How can a nanobody grip a surface where charged lysines and glutamates sit among greasy methionines and leucines? It has to cover the hydrocarbon without stranding a charge. The target here is a helix-turn-helix type 11 domain-containing protein from Chitinophagaceae.

Target sequence: MPELGNVFSTIKLYVQDAPSKGFVSFEAIATKAGVSRATLRIHLESLKKMKLITYSATGQCFLTVTKLGMETKQLAVAG

Starting nanobody: QVQLQESGGGLVQAGGSLRLSCAASGSISSDAVMDWDRQAPGKQRELVATISSARITAYADSVKGRFTISRDNAKNTVYLQMNSLKPEDTAVYYCNAMETDDYGDDITYWGQGTQVTVSS

Here is the predicted structure of the unmutated complex.
């Protein structure tokens, strides 16, 4: 949970600072979050399934933060 | 083959509460994410709340502090506790589950929906 939350926050800061209509460097995100590319991919899939982001690594790497993702300041664990 | 069945909808006065349930029959992946969406007449379906298999949650701003999503993994059931209901919460509420199959493809299952009507 803390690692997933850190990755999510890193993505949101990255997208805020680089308004290139969703095109991203997954290597830059992984470096900034302090995780490997393989670990990043695992977290990207979790965030996508929760509909907090969309992403594609086919062709040019593309990632957006959804409305729910933008509205979510902190991931929480339900009791 | 997975089937989702929602229950718990109905008519309630503004300020009231309802609890929705969604039971999944069949075998779903242990890492499946479940969520609640809603669709009001003439509007697009919107995501209300999502919960991962590890019970990590997120909520739309329109329902934060009023709605609580939870899940019972042993029963393959997700719940939505809706408090302080408003007329604008009137919609058909749909349960959704998303998983990844053995080939790496995303699979989405939808329930048939349950009507929630909030009168003023």
């Amino acid at each position: 949970m803390p690692e997933l939350g850190n990755v999510f926050s890193t993505i949101k800061l990255y997208v805020q600072d680089a308004p290139s209509k969703g095109f991203v460097s997954f290597e830059a995100i992984a470096t900034k979050a302090g995780v490997s590319r393989a670990t990043l991919r695992i977290h990207l899939e979790s965030l996508k399934k929760m509909k907090l982001i969309t992403y594609s690594a086919t062709g040019q790497c593309f990632l957006t933060v959804t409305k729910l993702g933008m509205e979510t300041k902190q991931l929480a664990v339900a009791g | 083959q997975v089937q989702l069945q929602e229950s718990g909808g109905g008519l309630v006065q503004a300020g009231g509460s309802l609890r929705l349930s969604c039971a999944a029959s069949g075998s779903i992946s242990s890492d499946a994410v479940m969520d609640w969406d809603r669709q009001a007449p003439g509007k697009q379906r919107e995501l209300v709340a999502t919960i991962s298999s590890a019970r990590i949650t997120a909520y739309a701003d329109s329902v934060k502090g009023r709605f609580t999503i939870s899940r019972d993994n042993a029963k393959n059931t997700v719940y939505l506790q809706m408090n302080s209901l408003k007329p604008e919460d009137t919609a058909v509420y749909y349960c959704n589950a998303m998983e990844t199959d053995d080939y790496g493809d995303d699979i989405t299952y939808w329930g048939q929906g349950t009507q929630v009507t909030v009168s003023s």

Structures and binding effects alike come from a prediction model, so they are informed guesses rather than measurements. Numbering is sequential along each chain, not by an antibody scheme. Every swap is in the binder, and each design is compared with the reference, the best so far.

What happens when CDR2 takes threonine 57 to isoleucine and alanine 58 to tryptophan?

Binding is predicted to weaken greatly, and no reliable pose emerges. In the reference, Thr57 hydrogen bonds to the backbone of target Ala76, while Ala58 nestles against target Leu68 and Thr72. A bulky indole may not fit there.

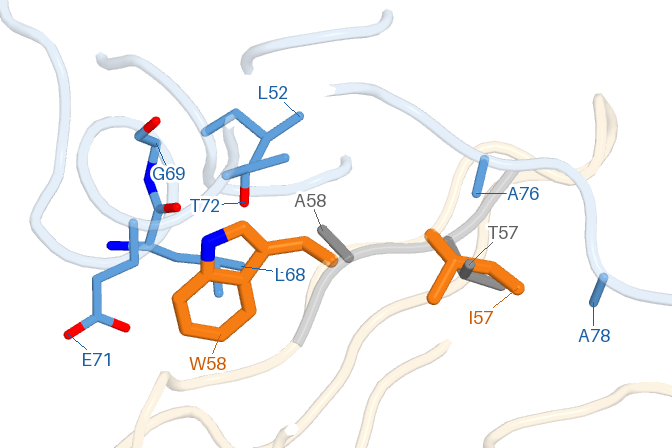
Alanine 58 to tryptophan and threonine 57 to isoleucine, overlaid on the reference pose, with old side chains gray, new ones orange and target residues, including Leu68, Thr72 and Ala76, blue. These views use one predicted model apiece and draw its polar contacts as dashes; the text follows the consensus of the predictions, so the two can differ.

How about aspartate 35 to glutamate in CDR1, with aspartate 106 to proline in CDR3?

The pair is predicted to weaken binding severely, leaving the docking uncertain. The aspartates form salt bridges with target Lys51 and Lys48, respectively. Glutamate lengthens one partner and proline removes the other's charge, so both bridges may suffer.

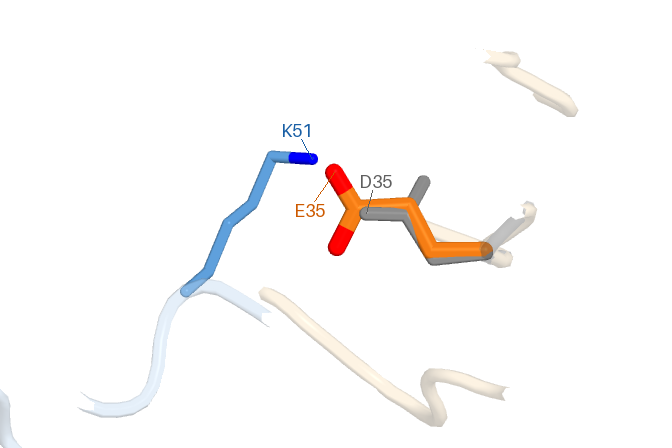
Aspartate 35 to glutamate, overlaid on the reference pose by target Lys51.

And aspartate 35 to glutamate with isoleucine 56 to serine in CDR2?

Predicted binding is again far weaker, with no dependable pose. Ile56 lies among target Met1, Leu4, Met50 and Leu75, a greasy patch that little, polar serine would cover poorly. The glutamate may share the blame.

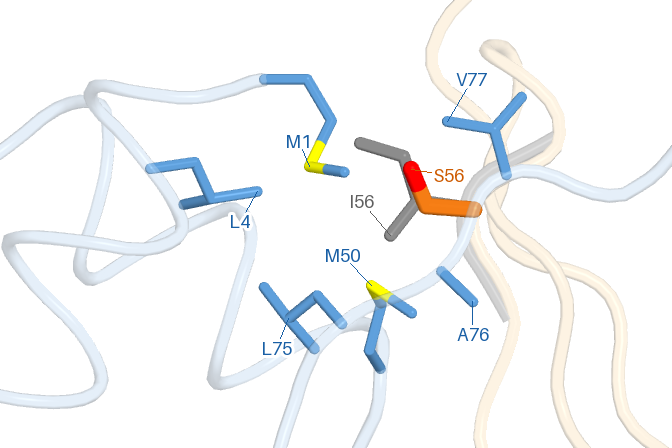
Isoleucine 56 to serine, overlaid on the reference pose near target Met1, Leu4, Met50 and Leu75.

What comes of isoleucine 56 to arginine, plus asparagine 96 to isoleucine in CDR3?

This design is predicted to weaken binding sharply and cannot be placed with confidence. Arginine would bring charge into the greasy patch, while isoleucine cannot make Asn96's hydrogen bond to target Lys51.

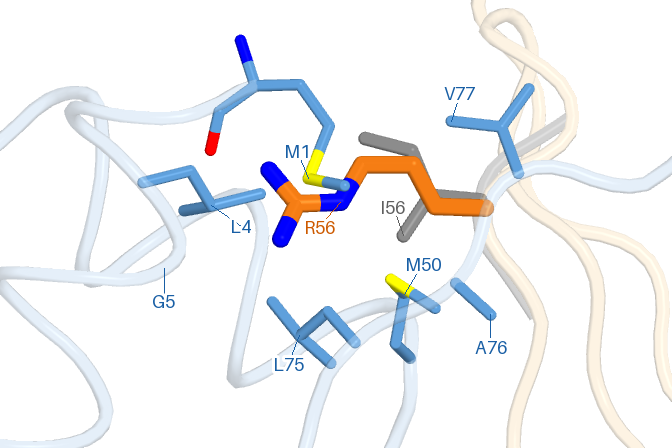
Isoleucine 56 to arginine, overlaid on the reference pose near target Leu4, Met50 and Leu75.

Next, what do alanine 54 to serine in CDR2 and methionine 98 to leucine in CDR3 do?

They are predicted to weaken binding greatly, and the pose becomes unreliable. Ala54 only grazes target Val77, and Met98 rests on target Lys49. These contacts do not explain so large a loss.

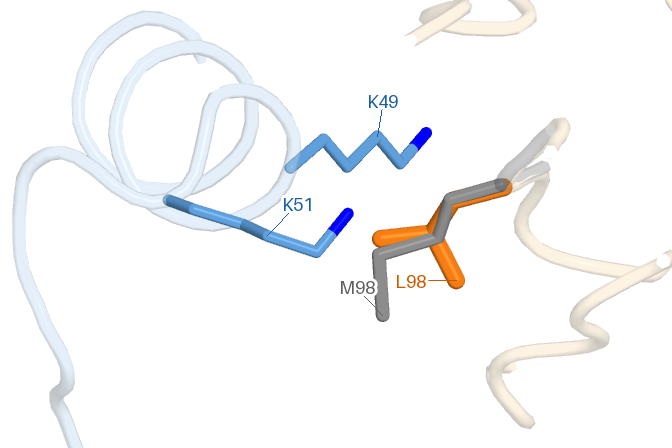
Methionine 98 to leucine, near target Lys49 and Lys51.

What about aspartate 31 to glutamate in CDR1, with isoleucine 56 to threonine?

Much weaker binding is predicted, without a trustworthy complex. Glutamate could shift Asp31's salt bridge to target Lys49. Threonine keeps isoleucine's branching but offers the greasy patch less hydrocarbon.

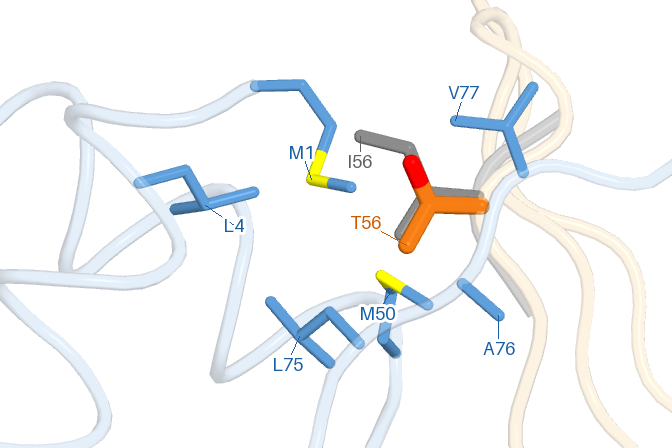
Isoleucine 56 to threonine, overlaid on the reference pose near target Met1, Met50 and Leu75.

How does threonine 57 to isoleucine fare beside tyrosine 59 to leucine in CDR2?

The pair is predicted to strengthen binding, and both swaps enter the reference. Ile57 gives up threonine's side-chain hydrogen bond but keeps the backbone one to target Ala76, and now packs against Ala76 as well as Ala78. Position 59 stays peripheral. The added nonpolar contact may help, though neither swap is tested alone. The result also points to tryptophan as the first design's likely problem.

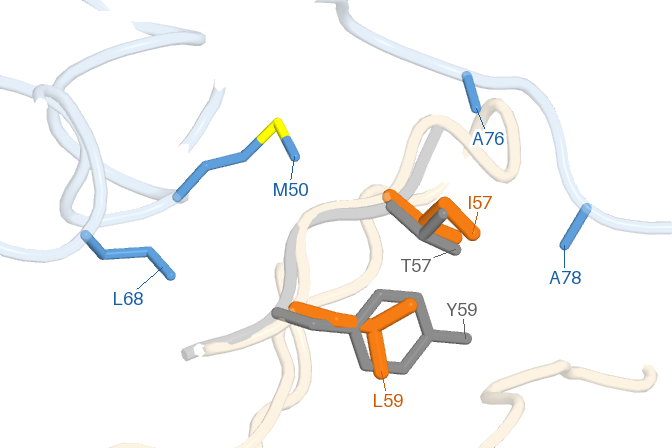
Threonine 57 to isoleucine and tyrosine 59 to leucine, with target Leu68, Ala76 and Ala78.

What follows from serine 52 to tyrosine and arginine 55 to glutamate, both in CDR2?

Binding is predicted to weaken drastically, with no credible pose. Ser52 sits against target Met50, where a ring could crowd. Arg55 bonds to target Ala78 through its backbone, so the effect of reversing its charge is unclear.

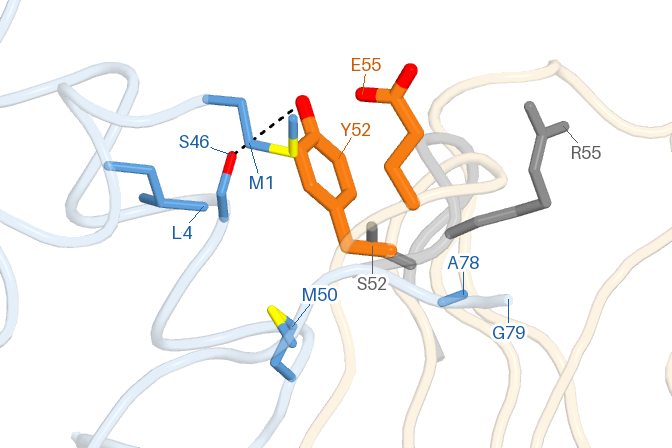
Arginine 55 to glutamate and serine 52 to tyrosine, with target Met50 and Ala78.

What of leucine 59 to lysine with asparagine 96 to glutamine?

These swaps are predicted to weaken binding. Both positions only brush the target, before and after. Elsewhere, binder Thr100 gains a hydrogen bond to target Lys49 and binder Asp35 loses its packing on target Lys51, but neither shift clearly explains the result.

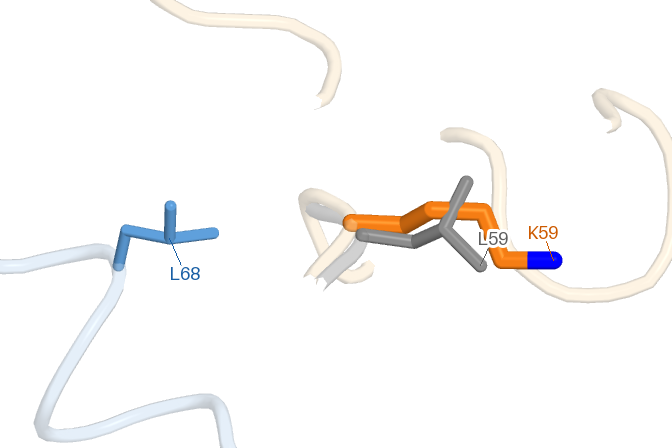
Leucine 59 to lysine, beside target Leu68.

What if the swaps are isoleucine 57 to aspartate and leucine 59 to threonine?

A large weakening is predicted. Asp57 still touches target Ala78 but loses both the packing and the backbone bond with target Ala76, and binder Ile56 slips off target Met50. A carboxylate probably suits this stretch of alanines poorly. Thr59 remains at the margin.

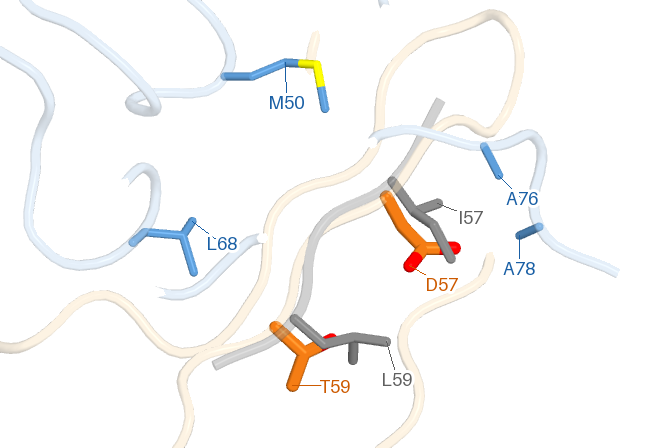
Isoleucine 57 to aspartate and leucine 59 to threonine, with target Met50, Leu68, Ala76 and Ala78.

How do isoleucine 56 to methionine and alanine 58 to tryptophan work together?

They are predicted to weaken binding greatly, and no convincing pose remains. Methionine is still greasy, though unbranched. Tryptophan again seems too large for the space beside target Leu68 and Thr72.

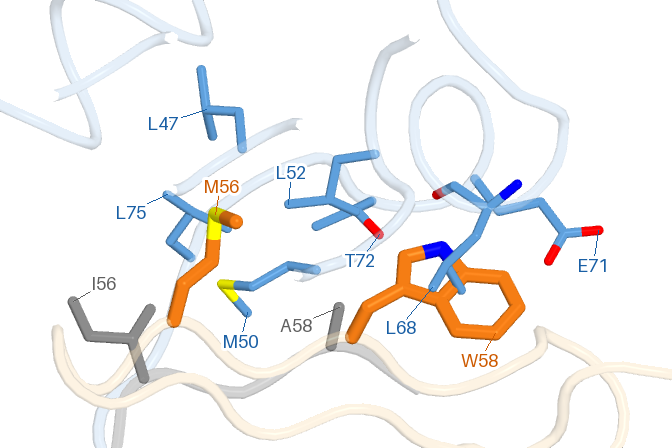
Isoleucine 56 to methionine and alanine 58 to tryptophan, overlaid on the reference pose near target Met50, Leu68 and Thr72.

What is the effect of arginine 55 to methionine with leucine 59 to methionine?

Predicted binding is essentially unchanged, and the reference stays. Met55 keeps the backbone bond to target Ala78, suggesting that arginine's charge is dispensable. Met59 skims target Leu68 as leucine does. Binder Asp35 loses its packing on target Lys51 at no evident cost.

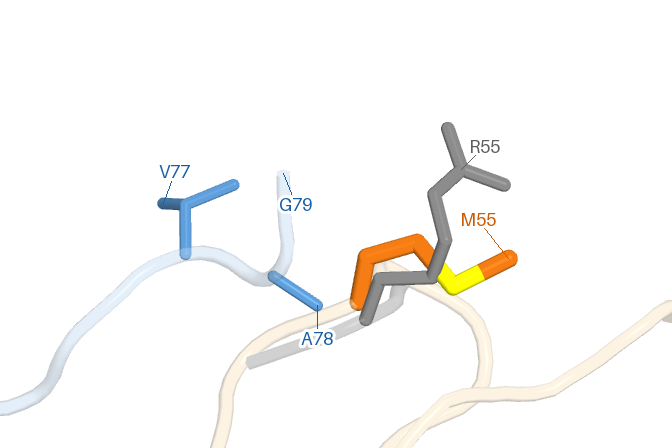
Arginine 55 to methionine, with target Val77, Ala78 and Gly79.

And valine 33 to threonine in CDR1, with leucine 59 to valine?

This design is predicted to strengthen binding and becomes the reference. Thr33, shaped like valine, still packs on target Lys49 and Met50, while Val59 only grazes target Leu68. Binder Thr50 gains a hydrogen bond to the backbone of target Met50. That may account for the gain, but neither swap can claim it alone.

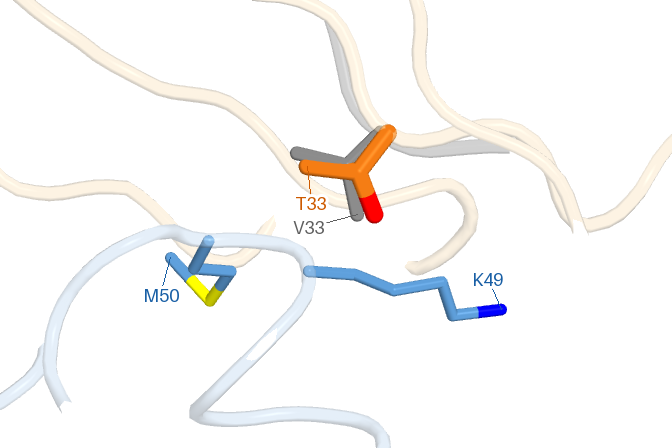
Valine 33 to threonine, beside target Lys49 and Met50.

What does aspartate 35 to glutamate do alongside alanine 58 to glycine?

Far weaker binding is predicted, and the docking is unresolved. Glycine removes the methyl that meets target Leu68 and Thr72. Glu35 has now accompanied three steep losses, hinting that the bridge to target Lys51 needs aspartate's shorter reach.

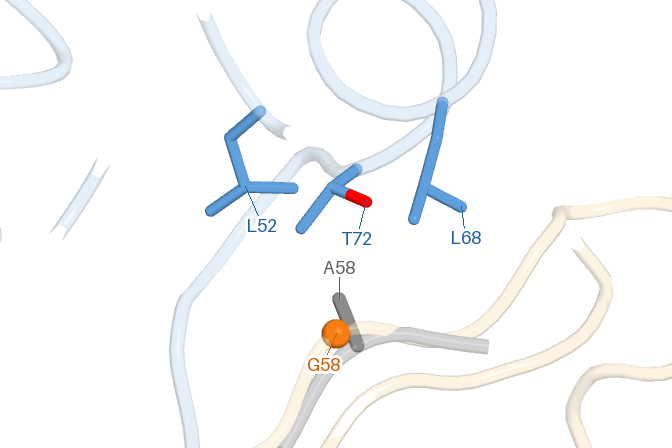
Alanine 58 to glycine, near target Leu52, Leu68 and Thr72.

How about threonine 50 to serine in CDR2, with aspartate 106 to serine?

The swaps are predicted to weaken binding greatly. Ser50 preserves both packing and hydrogen bonding with target Met50, but Ser106 forfeits the salt bridge to target Lys48. That loss is the likelier cause, even though it also removes a like charge near target Glu45.

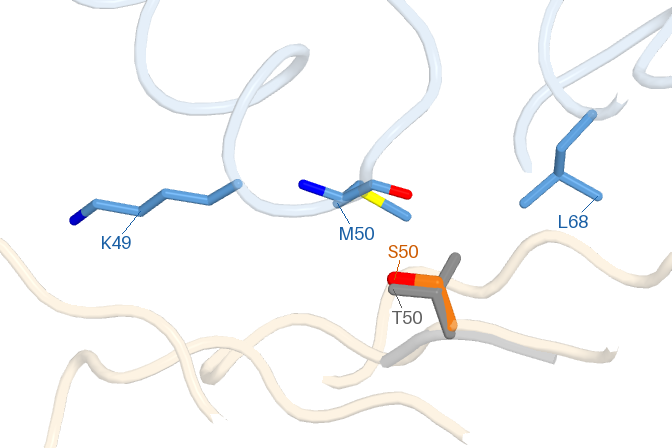
Threonine 50 to serine, with target Lys49, Met50 and Leu68.

What results from arginine 55 to alanine and isoleucine 56 to leucine?

Binding is predicted to weaken. Ala55 retains the backbone bond to target Ala78. Leu56 still meets target Met1 and Met50 but trades Leu75 for Val77, so moving the branch point may spoil the fit.

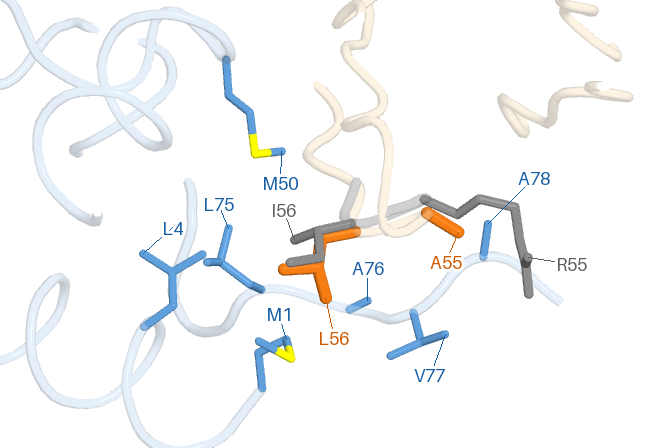
Isoleucine 56 to leucine and arginine 55 to alanine, with target Met50, Leu75, Val77 and Ala78.

What if isoleucine 56 to leucine comes with asparagine 96 to glycine?

Weaker binding is again predicted. Leu56 reaches target Met50 and Val77 but leaves Met1 and Leu75, and Gly96 drops the hydrogen bond to target Lys51. Either could matter.

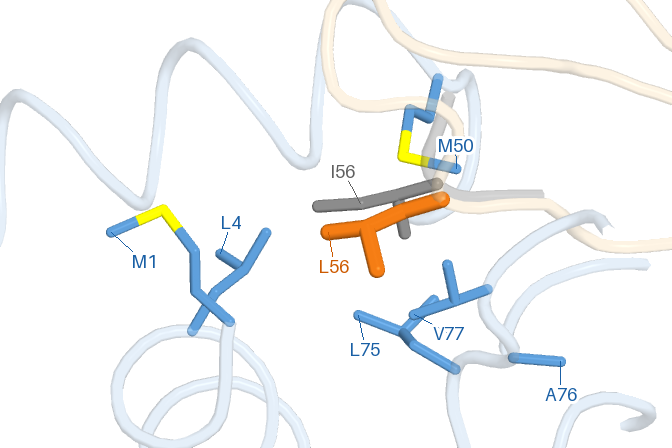
Isoleucine 56 to leucine, with target Met1, Met50, Leu75 and Val77.

What happens with threonine 50 to isoleucine and serine 52 to valine?

They are predicted to weaken binding severely, leaving no reliable pose. Both original residues touch target Met50. Isoleucine cannot supply Thr50's hydrogen bond, and the added bulk may crowd the methionine.

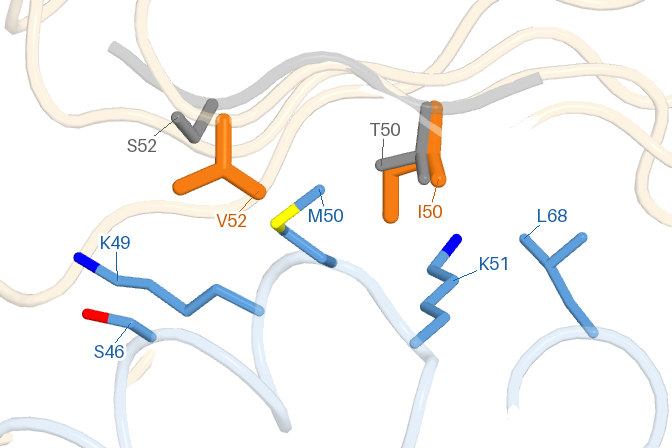
Threonine 50 to isoleucine and serine 52 to valine, overlaid on the reference pose near target Lys49, Met50 and Lys51.

How does isoleucine 56 to leucine fare with alanine 58 to serine?

The pair is predicted to weaken binding. Ser58 keeps alanine's contacts and adds a hydrogen bond to target Thr72, but Leu56 again exchanges target Met1 and Leu75 for Val77. As the swap shared by three weaker designs, leucine is the likely cause.

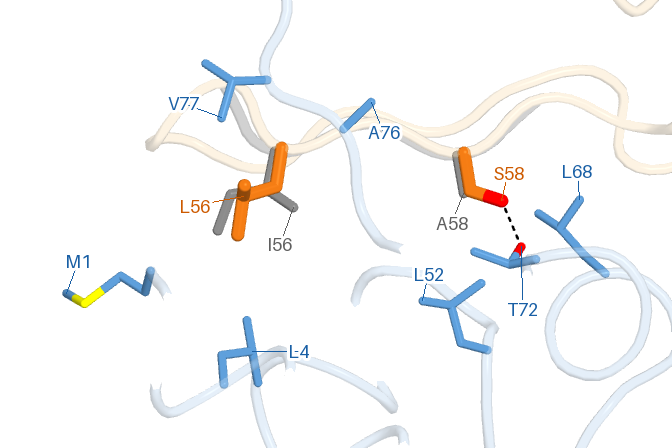
Isoleucine 56 to leucine and alanine 58 to serine, with target Met1, Leu68, Thr72 and Val77.

The best design overall carries valine 33 to threonine, threonine 57 to isoleucine and tyrosine 59 to valine. It is predicted to bind far more strongly than the start, with moderate confidence in its interface.

Final nanobody: QVQLQESGGGLVQAGGSLRLSCAASGSISSDATMDWDRQAPGKQRELVATISSARIIAVADSVKGRFTISRDNAKNTVYLQMNSLKPEDTAVYYCNAMETDDYGDDITYWGQGTQVTVSS

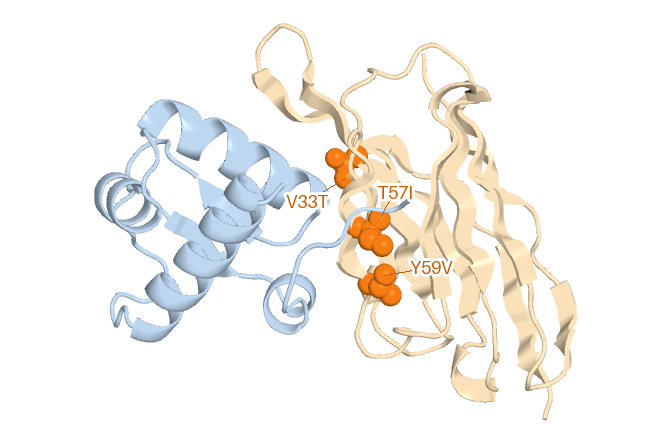
The final complex, with the target pale blue, the binder pale orange and side chains that differ from the start as orange spheres.

So what does this target want? With every swap tested in a pair, the lessons are inferences. The predictions favor a closely fitted CDR2: Ile56 against target Met1, Met50 and Leu75, Ile57 along target Ala76 and Ala78, and small Ala58 against target Leu68 and Thr72. Backbone bonds from binder positions 55 and 57 hold the target's tail, while the side chains at 55 and 59 seem to have more latitude.

Around target Met50, they favor the binder's compact Thr33, Thr50 and Ser52. The target's lysines call for polar partners, with Asp35 and Asn96 facing Lys51 and Asp106 facing Lys48, while binder Met98 rests on Lys49. The predictions argue against bulk at binder positions 50, 52 and 58, replacing Ile56, putting an acid at 57, lengthening Asp35 or removing the charge at 106.